Reshaping a minibinder against a Vibrio vulnificus phage tail protein

Our target is a phage minor tail protein domain-containing protein from Vibrio vulnificus, possibly just one domain of it: MFLNTRKIQLGSKWLTLSEYTALDRIADLRYSAGLAPIQALSEDASHAEKLEASCRREESVLDLVAYGIALSLNHAHPDERGLEVVKEEIKSSWPNAKVNEAYELLKQLNSPESLNEDGAREAEDVTPQKS

Our starting binder has 69 residues in three helices: NNSSEKIIKALAKILKILIKKVKKKKKEKGSEDEIEEVEYLIAFLLHYIIFTLSSDELKKVWEILDKMQ

Modelled complex:
């Protein structure tokens, strides 16, 4: 097996998240470069303007997170509709807690410190519920 | 916690500096290429922050950034 994986449950379904390939990391980075820039605010921006800027930032974060999850899922769950469709499905249909859980697993899969200092203690049993 | 308060503050400060730099360049009608370069740096830094930090650490970055603006 070339890619490490973790499983996540979404409703009654089990999905397999894969670590990024080198091309996945490039695609993820390229996607981030195309996101809308953070809007600069004046010092006297209204409360409403600040809230709107925060919402736009959260939308950009969600786009990036959902795209990364879609890249990961594509290895075990290829989808002929394409990555953008899967990304939008994650954004609109997944519980927020599941989006966060999936992305934390993805970060763990791509961590250069996957063995960590207590890997010897935990080597026998790596639980997917550990966060 | 495993996060470094110094690193979180540094990331928020760098992000603020880059955002201010874009605002200044747009106000001075700087070249589109120069503005775009800084905006790409912002995007790459955001990706690093989102991909590397925990949800709690990311919230701290946003709180610091929002206070600085």
């Amino acid at each position: 097996m070339f890619l490490n994986t973790r499983k996540i449950q979404l409703g009654s379904k089990w999905l397999t998240l894969s670590e990024y390939t080198a091309l996945d990391r490039i695609a993820d980075l390229r996607y981030s470069a195309g996101l809308a820039p953070i809007q600069a605010l004046s010092e006297d921006a209204s409360h409403a303007e600040k809230l709107e800027a925060s919402c736009r930032r959260e939308e950009s974060v969600l786009d990036l997170v959902a795209y990364g999850i879609a890249l990961s899922l594509n290895h075990a769950h290829p989808d002929e509709r394409g990555l953008e469709v899967v990304k939008e499905e994650i954004k609109s249909s997944w519980p927020n807690a599941k989006v966060n859980e999936a992305y934390e697993l993805l970060k763990q899969l791509n961590s250069p410190e996957s063995l960590n200092e207590d890997g010897a203690r935990e080597a026998e049993d790596v639980t997917p519920q550990k966060s | 916690n495993n996060s470094s308060e110094k690193i979180i503050k540094a990331l928020a400060k760098i992000l603020k500096i880059l955002i201010k730099k874009v605002k200044k360049k747009k106000k001075e009608k700087g070249s589109e290429d120069e503005i775009e370069e800084v905006e790409y740096l912002i995007a790459f830094l955001l990706h690093y922050i989102i991909f590397t930090l925990s949800s709690d650490e990311l919230k701290k970055v946003w709180e610091i950034l929002d206070k600085m603006q």

The site is largely helical, with a loop along one side. The binder's second helix lies across target D28, S32, A33, V61 and L64, and its far end reaches target Y20, Y103, K107 and N110. The first helix meets the target loop at I38 and A40, and the third meets target R57.

Every structure and every effect on binding here is a computer prediction, not a measurement. Each trial makes one or more swaps in the binder and is compared with the template, the best design up to that point.

Trial 1. We begin with I50A. Binder I50, on the second helix, rests against target V61, L64 and Y103, and its backbone hydrogen bonds to target K107. The modelled interface deteriorates, and the binder has no reliable placement. This starting design probably depends on the greasy contact that isoleucine supplies.

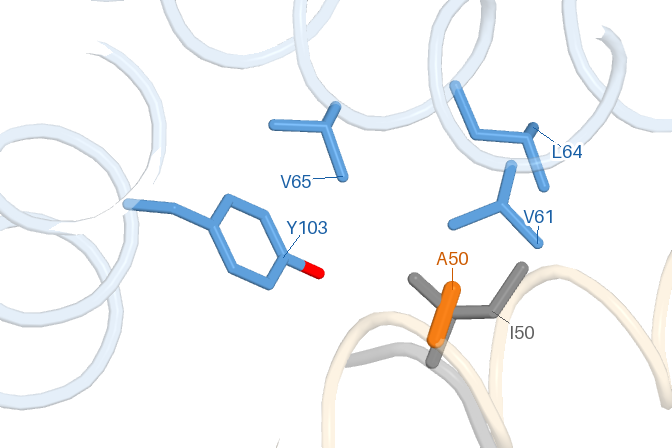
I50A near target V61, L64 and Y103, with the old side chain gray, the new one orange and target residues blue. Dashes in these pictures mark polar contacts in a single prediction; only those that persist from model to model count as bonds in the text.

Trial 2. Now take A43S, L46I, F51Q and L53I together. Binder A43 touches target A33, L46 touches target I38, F51 meets target Y20, Y103 and N110, and the backbone of L53 bonds to target K107. The modelled interface deteriorates, leaving the pose uncertain. Polar side chains on nonpolar patches may be responsible, but we cannot separate the swaps.

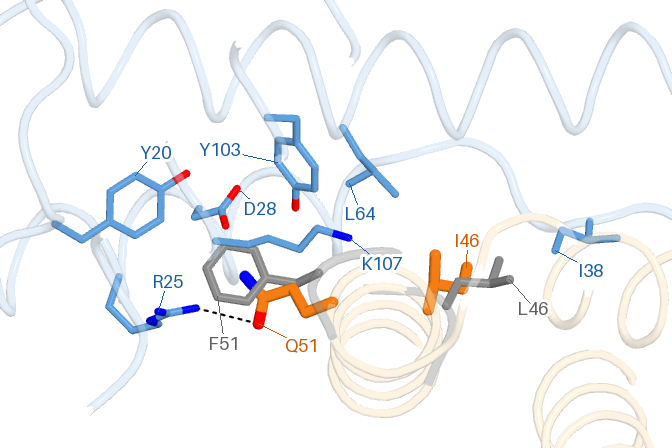
F51Q and L46I, with target Y20, I38 and Y103.

Trial 3. Next come S4R and S54N. Binder S4, in the first helix, has no lasting target contact, while S54, in a loop, grazes target E104 and K107. The modelled interface is essentially unchanged. Neither new residue engages the target steadily, which may be why, and we keep the template.

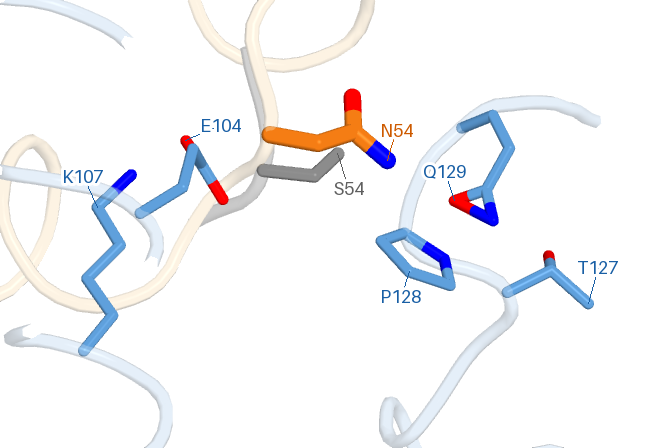
S54N, with target E104 and K107.

Trial 4. Consider I42Q and A43V, neighbours on the second helix. Binder I42 has no regular partner on the target, and A43 touches target A33. Here the modelled interface improves greatly. Q42 lies against target P37 and I38 and hydrogen bonds to the I38 backbone, while V43 also meets P37. Loops often leave backbone groups free for an amide to bond with, so the pair plausibly secures this one. Both swaps enter the template.

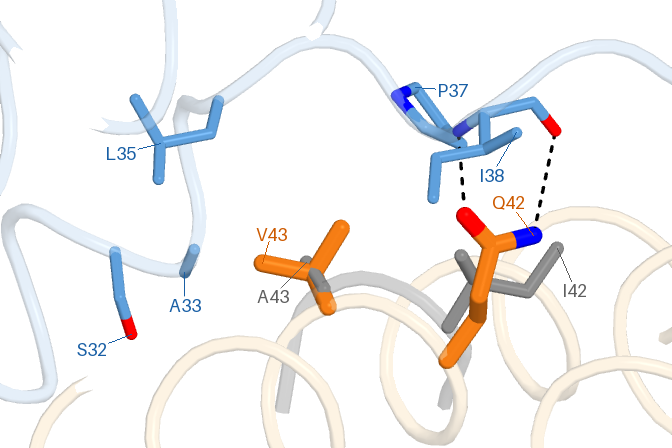
A43V and I42Q, with target A33, P37 and I38.

Trial 5. We pair I19F with D66Y. Binder I19, on the first helix, contacts target I38 and A40, and D66, on the third, forms a salt bridge with target R57. The modelled interface deteriorates sharply, and no dependable pose emerges. Phenylalanine may crowd the loop, and tyrosine cannot supply the lost charge; either could be the cause.

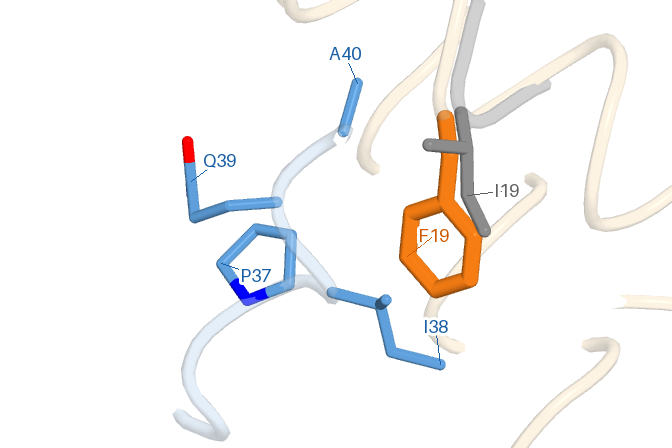
I19F laid onto the earlier design's pose, with target I38 and A40.

Trial 6. This one combines N1S, Q42N, L46F and L53F. Binder N1 is free of the target, Q42 holds the target loop, L46 touches target I38, and L53 makes its backbone bond to target K107. Overall, the modelled interface deteriorates. N42 and F53 preserve the old contacts, and F46 adds target R57, S60, V61 and L64, but binder I50 loses L64. Perhaps the ring displaces its neighbour, so touching more need not mean fitting better.

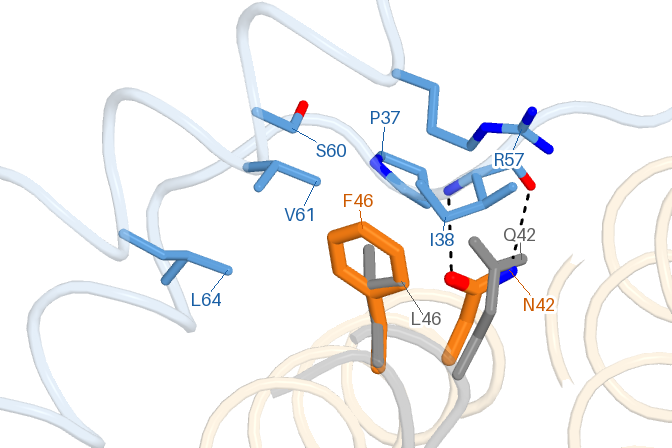
L46F and Q42N, with target P37, I38, V61 and L64.

Trial 7. Our swaps are S3A, I19Q, F51W and W62F. Binder S3 has no steady partner, I19 meets target I38 and A40, F51 meets target Y20 and N110, and W62 leans on target R57. The modelled interface deteriorates badly, and the placement becomes unreliable. Losing the hydrophobic I19 is one possible reason, though the group hides each swap's effect.

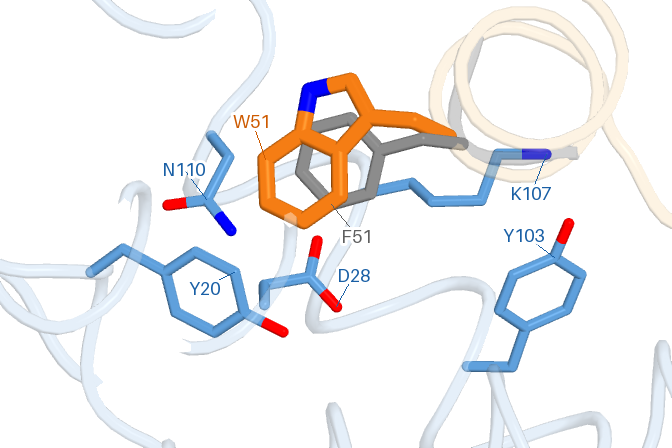
F51W, with target Y20, Y103 and N110.

Trial 8. What about F51W alone, at the end of the second helix, where phenylalanine touches target Y20 and N110? The modelled interface improves. W51 retains those partners and adds target Y103 and L106, so its larger ring system seems to fill this aromatic corner better. We carry it forward, and infer that the trouble in trial 7 involved the other swaps.

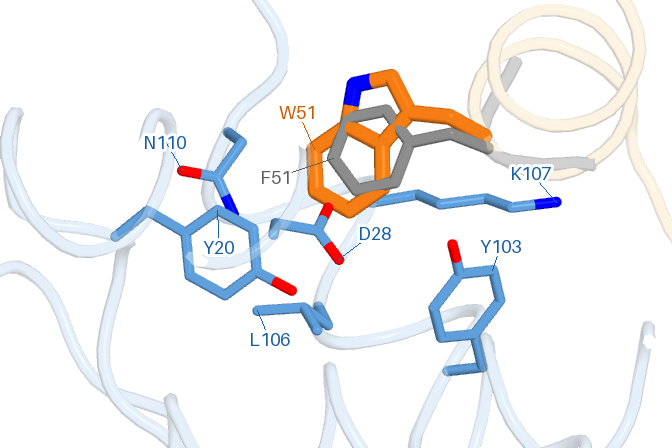
F51W, with target Y20, Y103, L106 and N110.

Trial 9. We turn to L65K on the third helix, where binder L65 only brushes target R57. The modelled interface deteriorates steeply. K65 makes no lasting target contact, although binder W51 gains a hydrogen bond to target D28. The contacts do not explain this result. Lysine might repel the arginine, or leucine might support the binder's own fold.

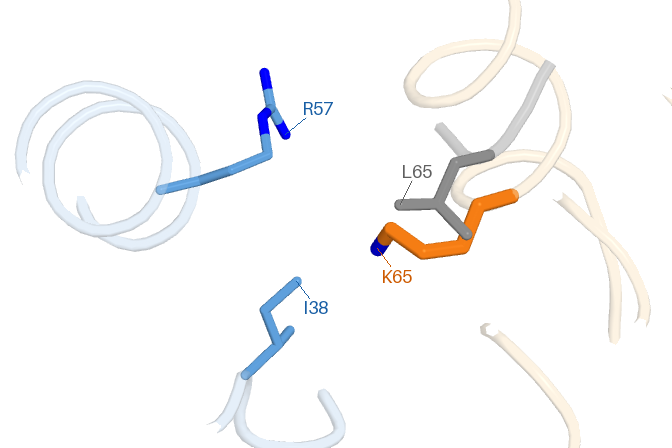
L65K, with target I38 and R57.

Trial 10. Take Q42F with W51Y. Binder Q42 bonds to the backbone of target I38 and touches target P37, while W51 sits among target Y20, Y103, L106 and N110. There is a large deterioration in the modelled interface, with no trustworthy pose. Phenylalanine cannot make that side-chain hydrogen bond, and tyrosine offers less surface than tryptophan, so both are suspects.

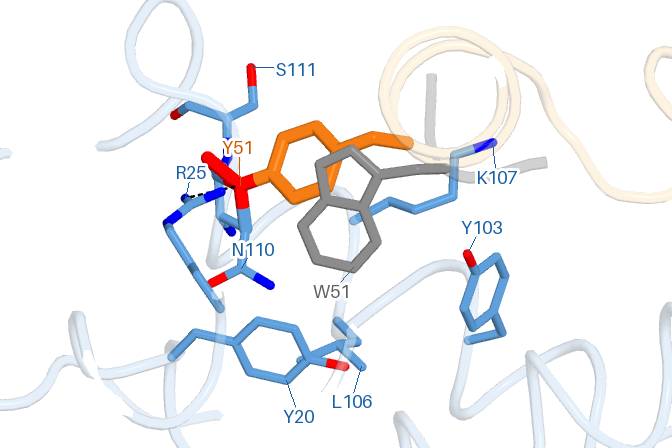
W51Y, with target Y20, Y103, L106 and N110.

Trial 11. Next are L15W and E39D. Binder L15, on the first helix, skims target I38, and E39, on the second, rests against target P37. The modelled interface deteriorates severely, and the binder's position is left in doubt. Tryptophan may be too bulky here, or aspartate too short to reach the proline.

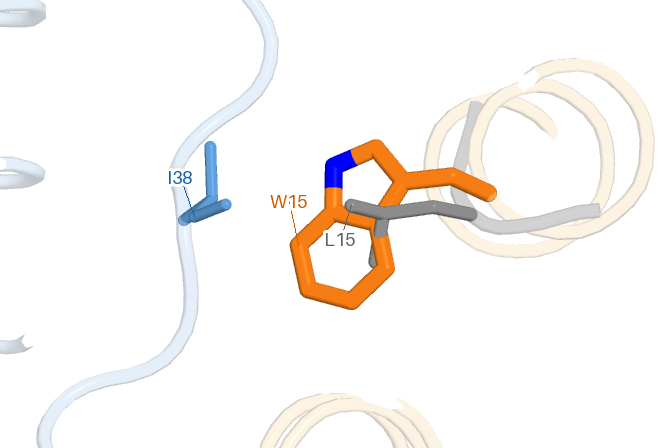
L15W laid onto the earlier design's pose, with target I38.

Trial 12. We combine N1S and W62F. Binder N1 makes no steady contact, and W62, on the third helix, lies against target R57. With this pair the modelled interface improves. S1 remains unengaged, while F62 keeps R57 and adds target V61. The smaller ring probably settles more snugly, though it is not tested alone. Both swaps join the template.

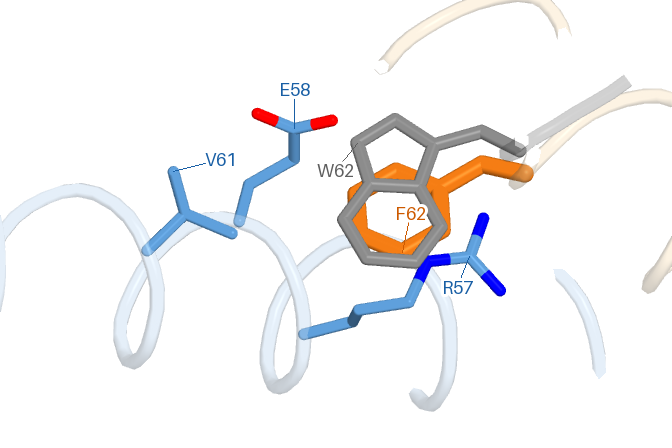
W62F, with target R57 and V61.

Trial 13. Now we have E39Y, L58E, F62L and D66F. Binder E39 touches target P37, L58 grazes target V61, F62 covers target R57 and V61, and D66 pairs with R57's charge. The modelled interface deteriorates greatly, and no convincing pose remains. Removing both the ring and the salt bridge at R57 could explain this, as could the other swaps.

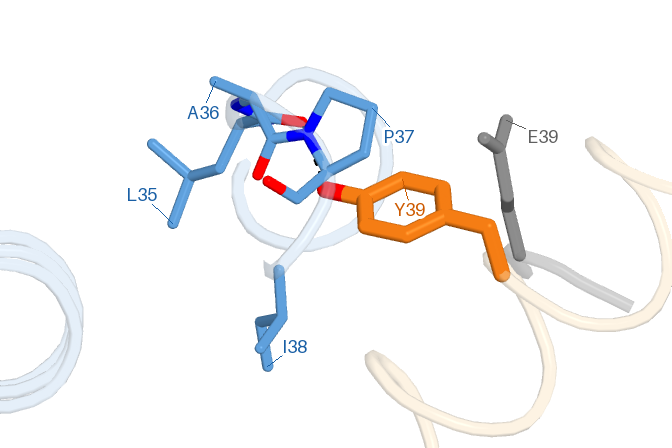
E39Y, with target L35, P37 and I38.

Trial 14. H47L changes the middle of the second helix. Binder H47 hydrogen bonds to target D28 and S32 and also touches target L64. The modelled interface deteriorates sharply, losing any well-defined placement. Leucine has no polar group to offer, so it would presumably cover the aspartate without satisfying it.

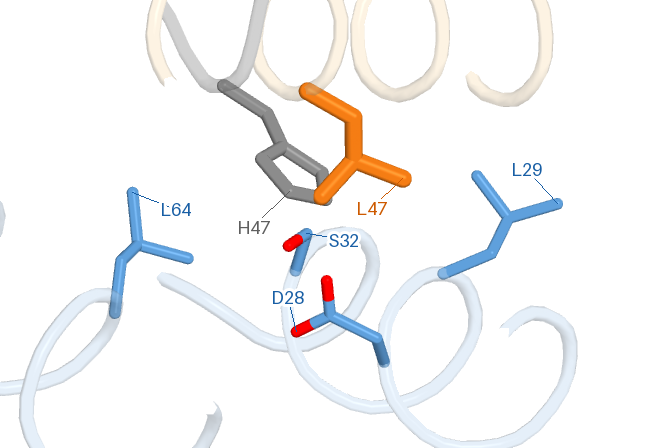
H47L, with target D28, S32 and L64.

Trial 15. Here we make S4R, K26Q, Y40V and V43L. Binder S4 has no steady partner, K26 brushes target Q39, Y40 touches target A33, and V43 touches target A33 and P37. The modelled interface improves. R4 stays unengaged, Q26 still brushes Q39, V40 only grazes A33, and L43 adds target L35. Leucine's longer reach into this nonpolar patch is a plausible reason, though not an isolated one. We keep all four.

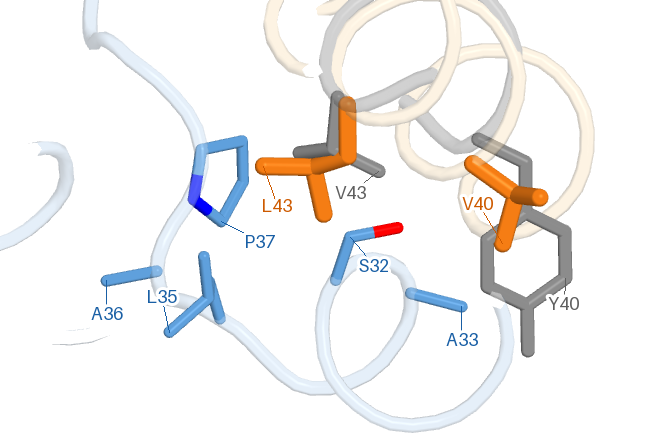
V43L and Y40V, with target A33, L35 and P37.

Trial 16. Consider W51Y with F62Q. Binder W51 now contacts target Y20, Y103, L106, K107 and N110, and F62 contacts target R57 and V61. The modelled interface deteriorates heavily, and the pose is no longer reliable. One ring shrinks and another gives way to an amide, probably costing nonpolar contact in both places.

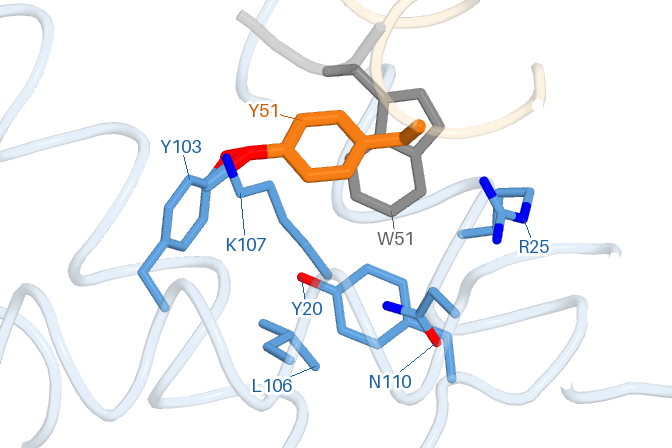
W51Y, with target Y20, Y103, L106 and N110.

Trial 17. We try H47G with W51Y. Binder H47 bonds to target D28, and W51 occupies the corner by target Y20 and Y103. A large deterioration of the modelled interface follows, without a credible pose. Glycine removes the bonding side chain and tends to loosen helices, so tyrosine's share of the loss is unknown.

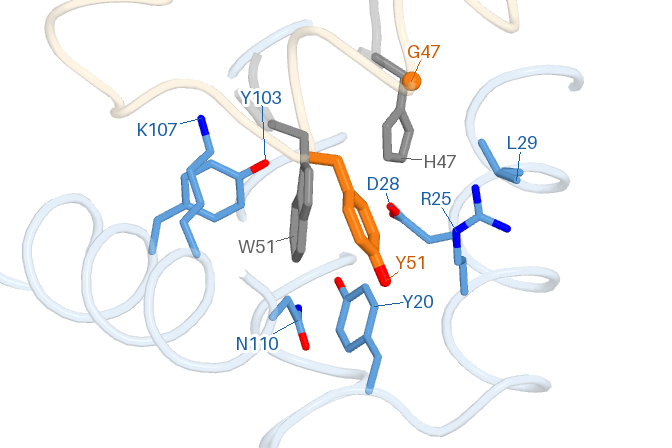
W51Y and H47G, with target Y20, D28 and Y103.

Trial 18. S55A sits at the start of the third helix, where binder S55 lightly touches target E104. The modelled interface deteriorates. A55 makes the same faint contact, so the contacts offer no explanation. Serine often caps the start of a helix, a role alanine cannot fill.

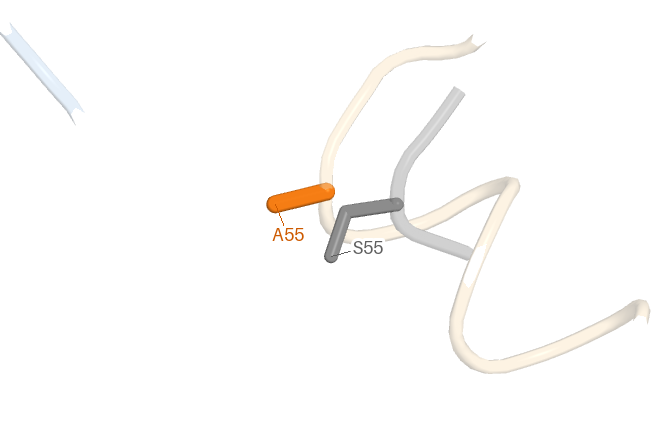
S55A, with no target residue near enough to draw.

Trial 19. We return to I50A, with binder I50 still against target V61, L64 and Y103 and its backbone bonded to target K107. The modelled interface holds about steady. A50 loses the side-chain contacts but keeps the backbone bond. Contacts gained since trial 1 may now compensate for the smaller residue. The template stays as it is.

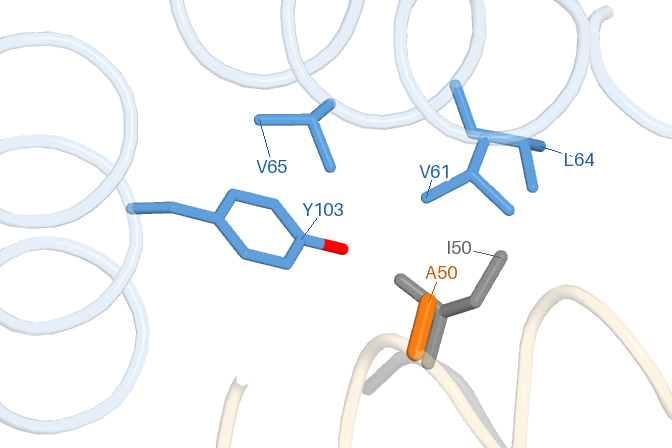
I50A, with target V61, L64 and Y103.

The best design overall comes from trial 15 and carries N1S, S4R, K26Q, Y40V, I42Q, A43L, F51W and W62F. Its modelled interface is greatly improved over the start and is confidently predicted.

Its sequence is: SNSREKIIKALAKILKILIKKVKKKQKEKGSEDEIEEVEVLQLFLLHYIIWTLSSDELKKVFEILDKMQ

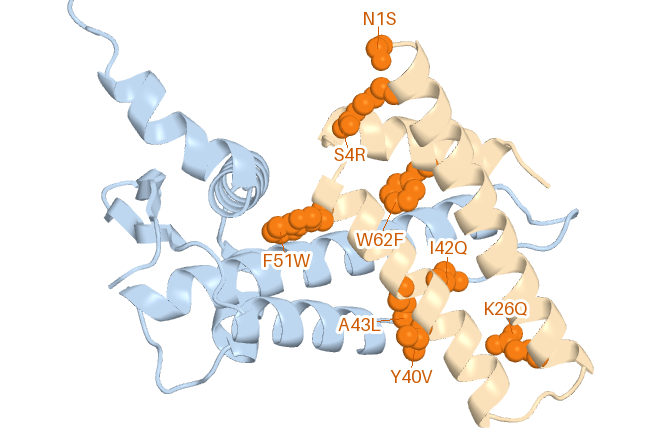
The final complex, with the target pale blue, the binder pale orange and side chains that differ from the start as orange spheres.

So what does this target want? The predictions favor a second helix that mixes polar and hydrophobic contacts. Single swaps give the clearest evidence: histidine at binder 47 to bond with target D28, and tryptophan at 51 among target Y20, Y103 and L106. Grouped swaps suggest glutamine at binder 42 for the backbone of target I38, leucine at 43 for target A33, L35 and P37, and phenylalanine at 62 for target R57 and V61.

The predictions also favor keeping binder L65 and S55, despite their faint contacts, and more tentatively I19 against the target loop and D66 opposite target R57. Binder I50 matters at the start but appears dispensable later. Avoid leucine at binder 47 and lysine at 65, and be wary of added bulk at 15, 19 and 46 or tyrosine at 51, though these appear only alongside other swaps.